# Substitutions at a nanobody interface with a KTSC domain

An exposed phenylalanine on a β-strand marked the modelled binding site of the target, a KTSC domain-containing protein from Sphingomonadaceae. However plausible, the structures and binding effects described here were computed, not measured.

Target sequence: MPSSVIRRFDYDERDQRLDIEFVSGNRYSYHQVPARIATALRAATSKGSFFNRRIRDHFAFTRREAD

Starting nanobody: QVQLQESGGGLVQAGGSLRLSCAASGSISRIIQMGWYRQAPGKEREFVAGILSNGITNYADSVKGRFTISRDNAKNTVYLQMNSLKPEDTAVYYCAVALRPSDDSDDPDGFHSFYWGQGTQVTVSS

Numbering ran sequentially along each chain, without an antibody scheme. That phenylalanine, target Phe61, was surrounded by binder Ile32, Gln33, Ala98, Phe111 and Phe114, while CDR2 covered the preceding loop. Each round modified the best design so far, termed the template. Throughout, substituted residues belong to the binder and their contact partners to the target.

## Round 1

Ser105Pro, His112Arg and Phe114Met altered CDR3. Ser105 had no lasting contact, His112 hydrogen-bonded through its backbone to Arg63, and Phe114 lay against Phe61, Thr62 and Arg63. The variant was predicted to bind more tightly and became the template. Pro105 remained free, Met114 kept Thr62 and Arg63, and Arg112 rested on Tyr28 and Phe61. This packing may have outweighed lost backbone hydrogen bonds and the nearby positive charge of target Arg56.

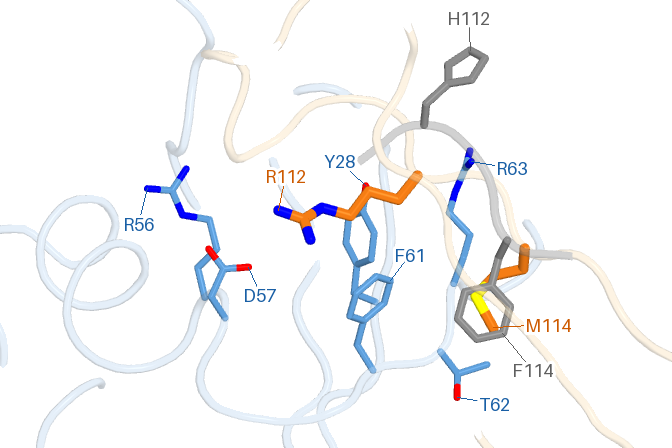
His112Arg and Phe114Met (old side chains gray, new orange) beside target Tyr28, Phe61 and Arg63 (blue). Throughout, dashed lines are the polar contacts of just the one model drawn; the description keeps to bonds found in a majority of the models.

## Round 2

Asn54Thr and Asn58Val replaced residues hydrogen-bonded to the backbones of Asp57 and Ala60, respectively, and Phe111His changed a ring lying on Arg63. Predicted binding was weaker, with no reliable pose. Valine cannot make asparagine's side-chain hydrogen bond, which may have contributed.

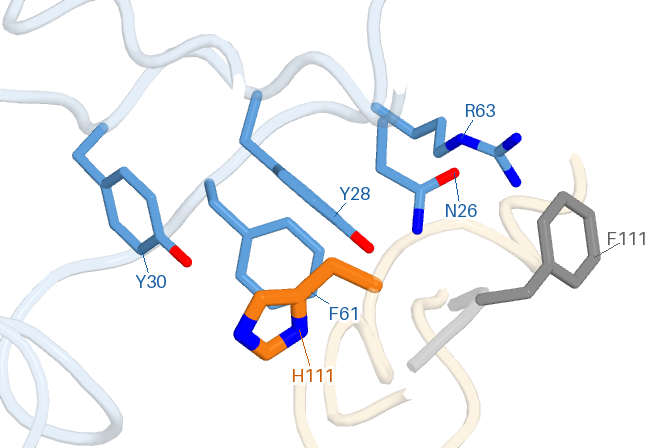
Phe111His overlaid on the earlier pose, near target Tyr28 and Arg63.

## Round 3

Gln33Phe, Phe111Ala and Met114Glu came next. Gln33 contacted Ala60 and Phe61, bonding to the latter's backbone; Phe111 touched Arg63, and Met114 both Thr62 and Arg63. The variant was predicted to bind far more weakly and could not be placed confidently. Losing a hydrogen bond along with nonpolar packing was a plausible cause.

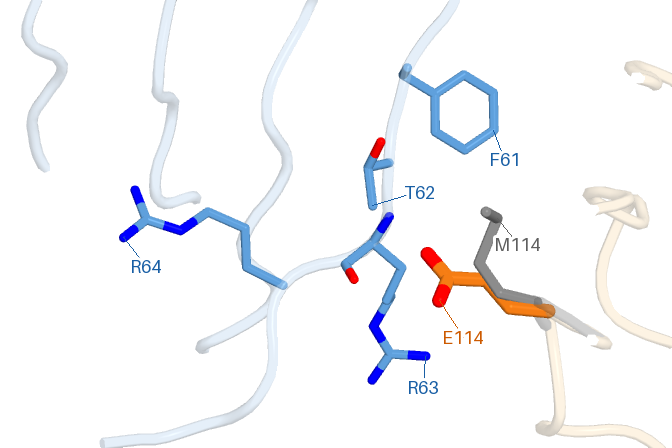
Met114Glu overlaid on the earlier pose, near target Thr62 and Arg63.

## Round 4

Ala98Leu and Phe111Leu changed contacts with Phe61 and Arg63, respectively, while Asp109Pro replaced a residue grazing Ser3, Ser24 and Asn26. Much weaker binding was predicted, in an uncertain orientation. Leu98 may have crowded Phe61, or proline distorted CDR3.

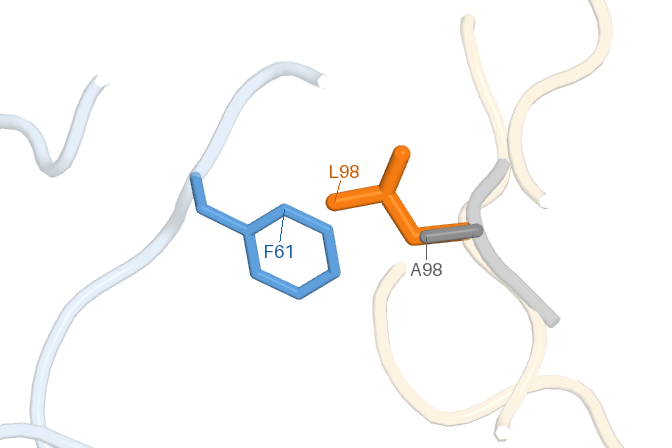
Ala98Leu overlaid on the earlier pose, near target Phe61.

## Round 5

Ile56Val, Asp106Ala and Asp109Ser shortened side chains. Ile56 brushed Asp57 and His58, Asp106 had no stable partner, and Asp109 grazed Ser3, Ser24 and Asn26. This design was predicted to bind far more weakly and lacked a dependable pose. Such light contacts did not explain the loss.

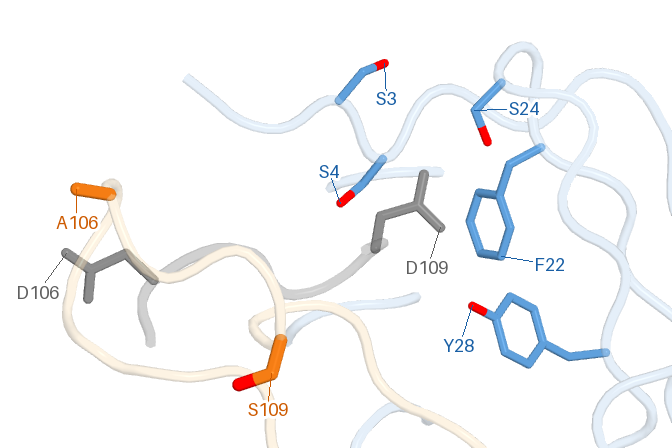
Asp109Ser and Asp106Ala overlaid on the earlier pose, with target Ser3 and Ser24.

## Round 6

Leu52Phe enlarged a CDR2 residue nestled against Asp57 through Ala60, and Arg100Leu changed one without steady contacts. Predicted binding fell sharply, leaving the pose unresolved. The ring was perhaps too bulky for that target loop.

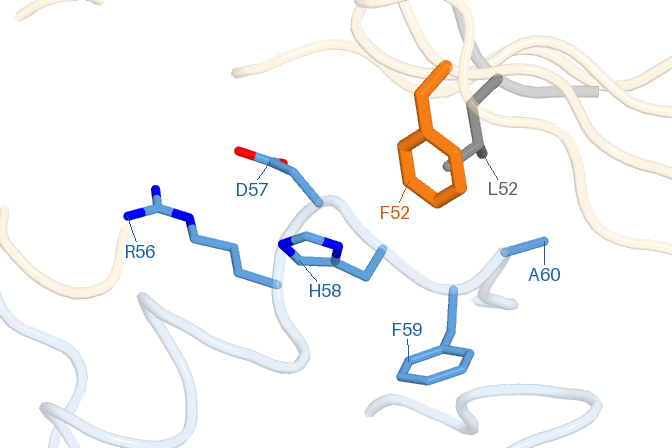
Leu52Phe beside target Arg56 through Ala60.

## Round 7

Gly50Lys added a side chain where CDR2 skimmed Ala60, and Asp109Glu lengthened the acid lightly touching Ser3, Ser24 and Asn26. The pair was predicted to bind far more weakly. No trustworthy pose emerged, possibly because lysine lacked room.

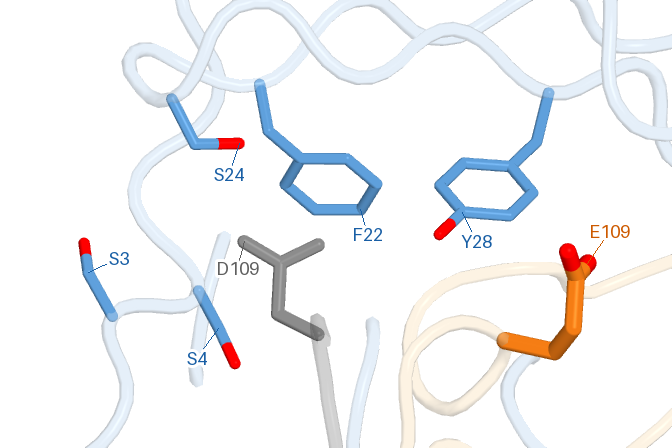
Asp109Glu overlaid on the earlier pose, near target Phe22 and Ser24.

## Round 8

Ala98Pro and Arg112Met replaced neighbours of Phe61; Arg112 also touched Tyr28 and lay near Arg56. Binding was predicted to weaken, with the geometry uncertain. Proline may have disturbed the base of CDR3, outweighing any relief of charge repulsion.

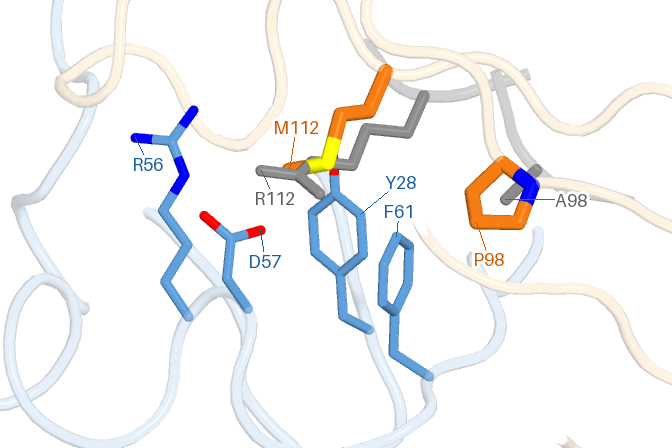
Arg112Met and Ala98Pro beside target Tyr28, Arg56 and Phe61.

## Round 9

Ile32Val, Ile56Leu and Arg112Ile were combined. Ile32 touched Phe61, Ile56 brushed Asp57 and His58, and Arg112 lay on Tyr28 and Phe61. The variant was predicted to bind about as tightly, and the template was retained. These contacts persisted, and Ile112 added packing and a backbone hydrogen bond to Arg63, suggesting that position 112 did not require a charge. Binder Arg100 now approached target Arg56, perhaps offsetting any gain.

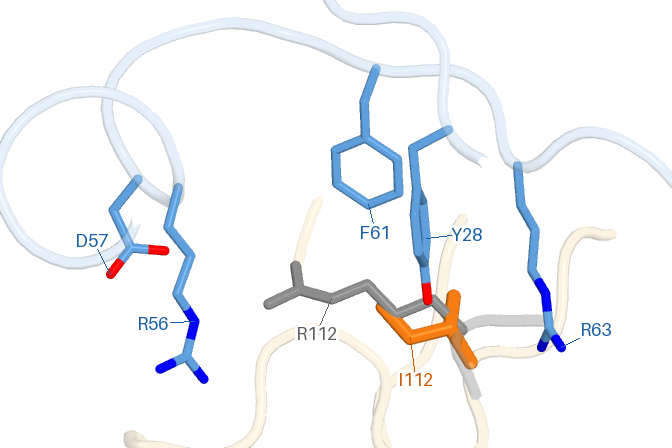
Arg112Ile beside target Tyr28, Phe61 and Arg63.

## Round 10

Asp107Gln neutralised a CDR3 residue grazing Pro2, and Ser113Pro replaced one with no steady partner. Predicted to bind far more tightly, this design became the template. Gln107 only brushed Asn52 and Arg56, and Pro113 brushed Arg63. However, the backbones of binder Pro105 and Asp106 gained hydrogen bonds to Arg56 and Asn52, respectively, and binder Pro108 reached Val5. Together, the substitutions probably settled CDR3 into a better-fitting shape.

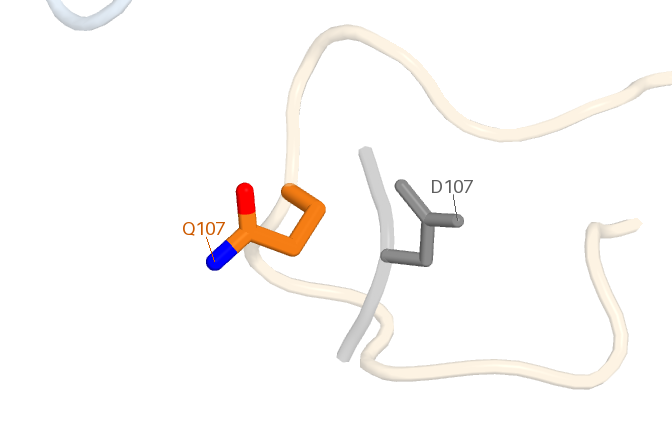
Asp107Gln, with the old binder overlaid on the new pose and no target residue near enough to draw.

## Round 11

Asn54Gln and Asn58Asp altered the CDR2 amides bonded to the backbones of Asp57 and Ala60. The prediction was for much weaker binding, without a credible pose. Glutamine may have overreached, while aspartate cannot donate a side-chain hydrogen bond to a backbone carbonyl.

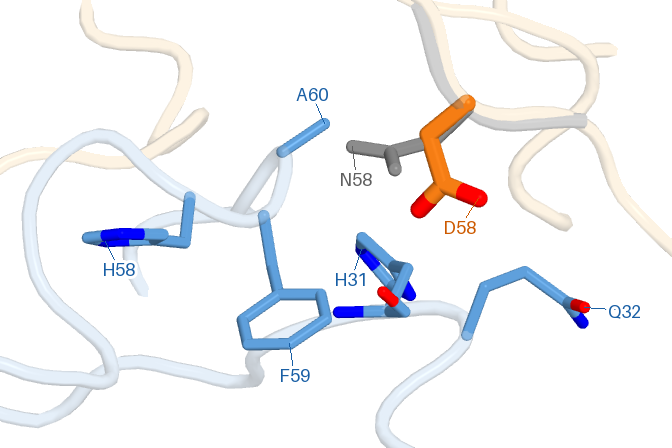
Asn58Asp overlaid on the earlier pose, near target Phe59 and Ala60.

## Round 12

Gln107Asp accompanied Gly110Tyr and Phe111Lys. Gln107 brushed Asn52 and Arg56, the Gly110 backbone bonded to Tyr28, and Phe111 rested on Arg63. The variant was predicted to bind far more weakly. Its pose shifted: Asp107 and Tyr110 lacked stable partners, Lys111 merely grazed Arg63 and Ala66, and the contacts gained by binder Pro105, Asp106 and Pro108 vanished. CDR3 had apparently lost its fit.

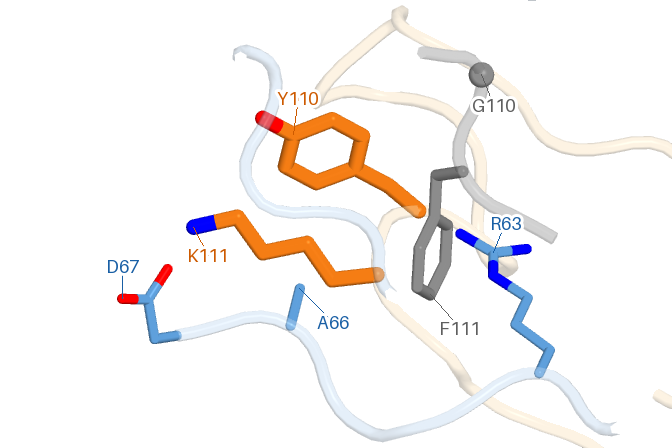
Phe111Lys and Gly110Tyr near target Arg63 and Ala66, with the old binder overlaid on the new pose.

## Round 13

Leu52Phe recurred with Asp109Asn and Gly110Arg. Leu52 covered Asp57 through Ala60, and Gly110 bonded to Tyr28. Asp109 now packed against Val5 and Phe22 and hydrogen-bonded to Ser24 and Asn26. Predicted affinity dropped steeply, and no pose was secure. Added bulk or the lost carboxylate could have been responsible.

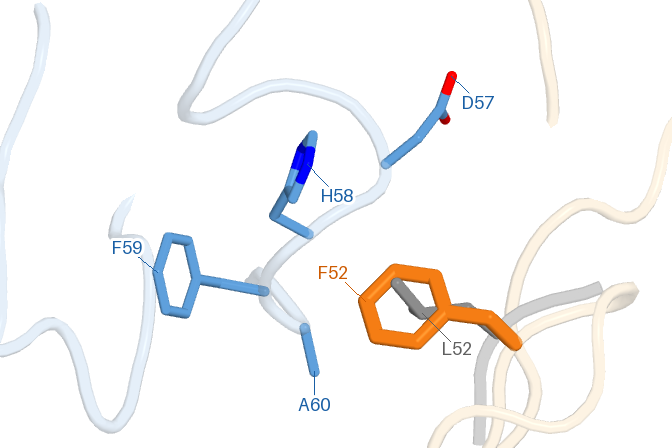
Leu52Phe overlaid on the earlier pose, near target Asp57 through Ala60.

## Round 14

Pro105Leu replaced a residue whose backbone bonded to Arg56, and Pro108Arg one seated among Val5, Gly48, Phe51 and Asn52. The resulting nanobody was predicted to bind much more weakly, its placement uncertain. The loop may have loosened, and arginine probably suited that largely nonpolar patch poorly.

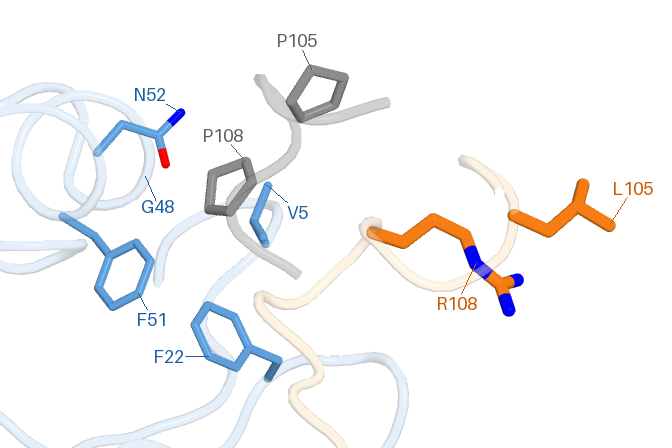
Pro108Arg and Pro105Leu overlaid on the earlier pose, with target Val5, Phe51 and Asn52.

## Round 15

Asn54Thr and Gly110Thr changed residues hydrogen-bonded to Asp57 and Tyr28, respectively. Far weaker binding was predicted. Thr110 kept its backbone bond and binder Arg112 gained a bond to Tyr30, but Thr54 scarcely reached Asp57. That lost bond, or strain from replacing glycine, may have been the cause.

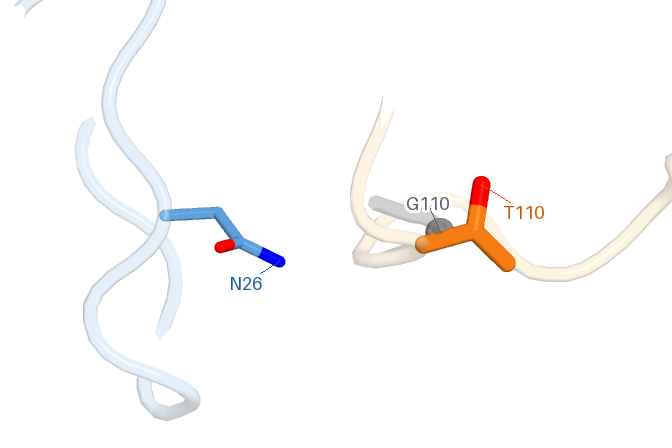
Gly110Thr beside target Asn26.

## Round 16

Asp106Asn, Pro108Leu and Asp109Asn modified CDR3. Asp106 bonded to Asn52, Pro108 occupied the patch around Val5 and Phe51, and Asp109 bonded to Ser24 and Asn26. The design was predicted to bind far more weakly. Asn106 disengaged, Leu108 kept only Phe51, Asn109 traded Ser24 for Ser3 and Ser4, and binder Pro105 lost Arg56, suggesting that the loop had slipped.

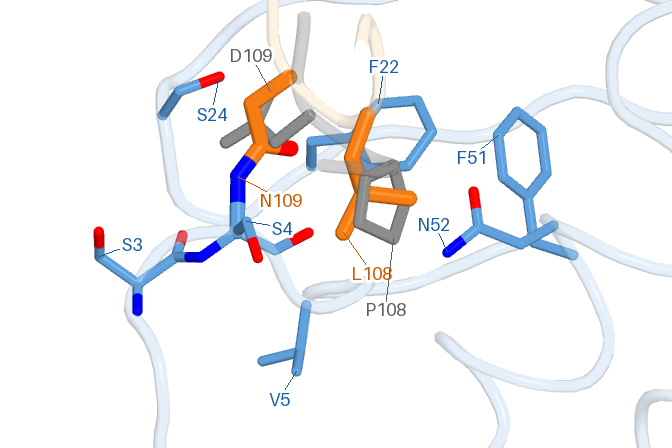
Asp109Asn and Pro108Leu beside target Val5, Phe22, Ser24 and Phe51.

## Round 17

Gly50Met, Pro108His and Asp109Tyr enlarged residues that respectively skimmed Ala60, filled the Val5 patch, and bonded to Ser24 and Asn26. Modelled binding weakened greatly, with no convincing pose. Crowding was a likely explanation.

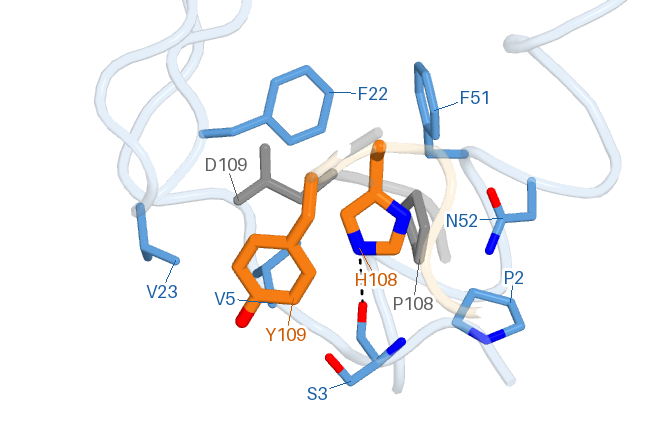
Asp109Tyr and Pro108His beside target Val5, Phe22 and Phe51.

## Round 18

Leu52Ile, Tyr59Leu and Pro105Arg were introduced together. Leu52 covered Asp57 through Ala60, Tyr59 grazed Gln32, and Pro105 bonded to Arg56. This variant was predicted to bind far more weakly. Leu59 still grazed Gln32, but Ile52 lost Ala60 and Arg105 had no lasting contact; either loss may have mattered.

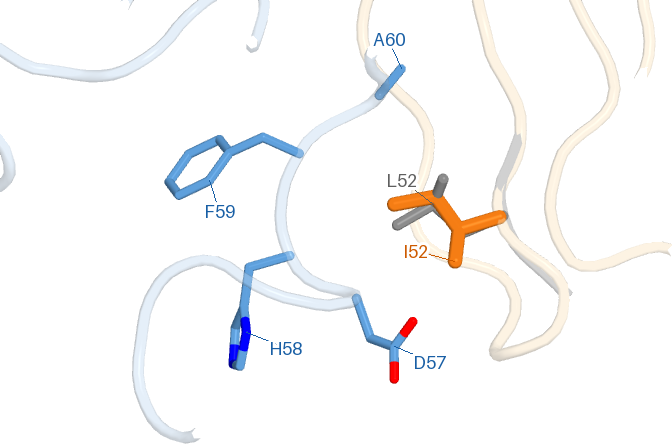
Leu52Ile beside target Asp57 through Ala60.

## The best design and the target's preferences

The best design arose in round 10 and was predicted to bind far more tightly than the starting nanobody. It carried Ser105Pro, Asp107Gln, His112Arg, Ser113Pro and Phe114Met.

Final sequence: QVQLQESGGGLVQAGGSLRLSCAASGSISRIIQMGWYRQAPGKEREFVAGILSNGITNYADSVKGRFTISRDNAKNTVYLQMNSLKPEDTAVYYCAVALRPSDDPDQPDGFRPMYWGQGTQVTVSS

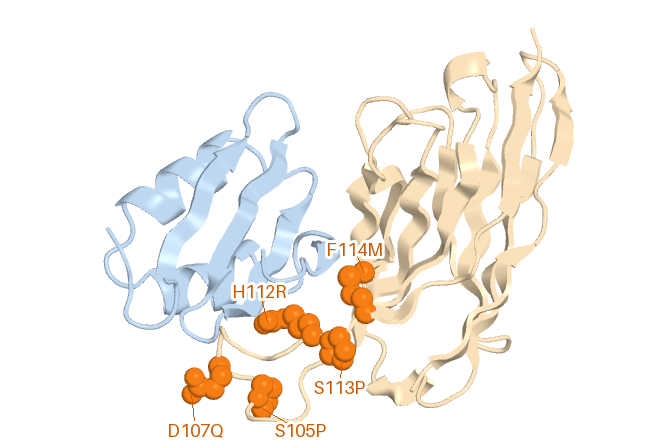
The final complex, with the target pale blue, the binder pale orange and substituted side chains as orange spheres.

The predictions favoured a binder that enclosed target Phe61 with Ile32, a small Ala98 and arginine or isoleucine at position 112, while Gln33, Tyr37, Asn54 and Asn58 hydrogen-bonded to the nearby target backbone. Binder Leu52 suited the loop from Asp57 to Ala60, and Phe111 and Met114 supplied packing against Arg63.

In CDR3, they favoured a proline-rich loop with Pro108 against Val5 and Phe51, Asp109 bonded to Ser24 and Asn26, and glycine at position 110. The changes they suggested avoiding were added bulk at binder positions 50, 52, 98, 108 and 110, and replacement of Pro105, Asp109, Phe111 or the CDR2 asparagines. Because substitutions always came in combination, each of these preferences remained an inference.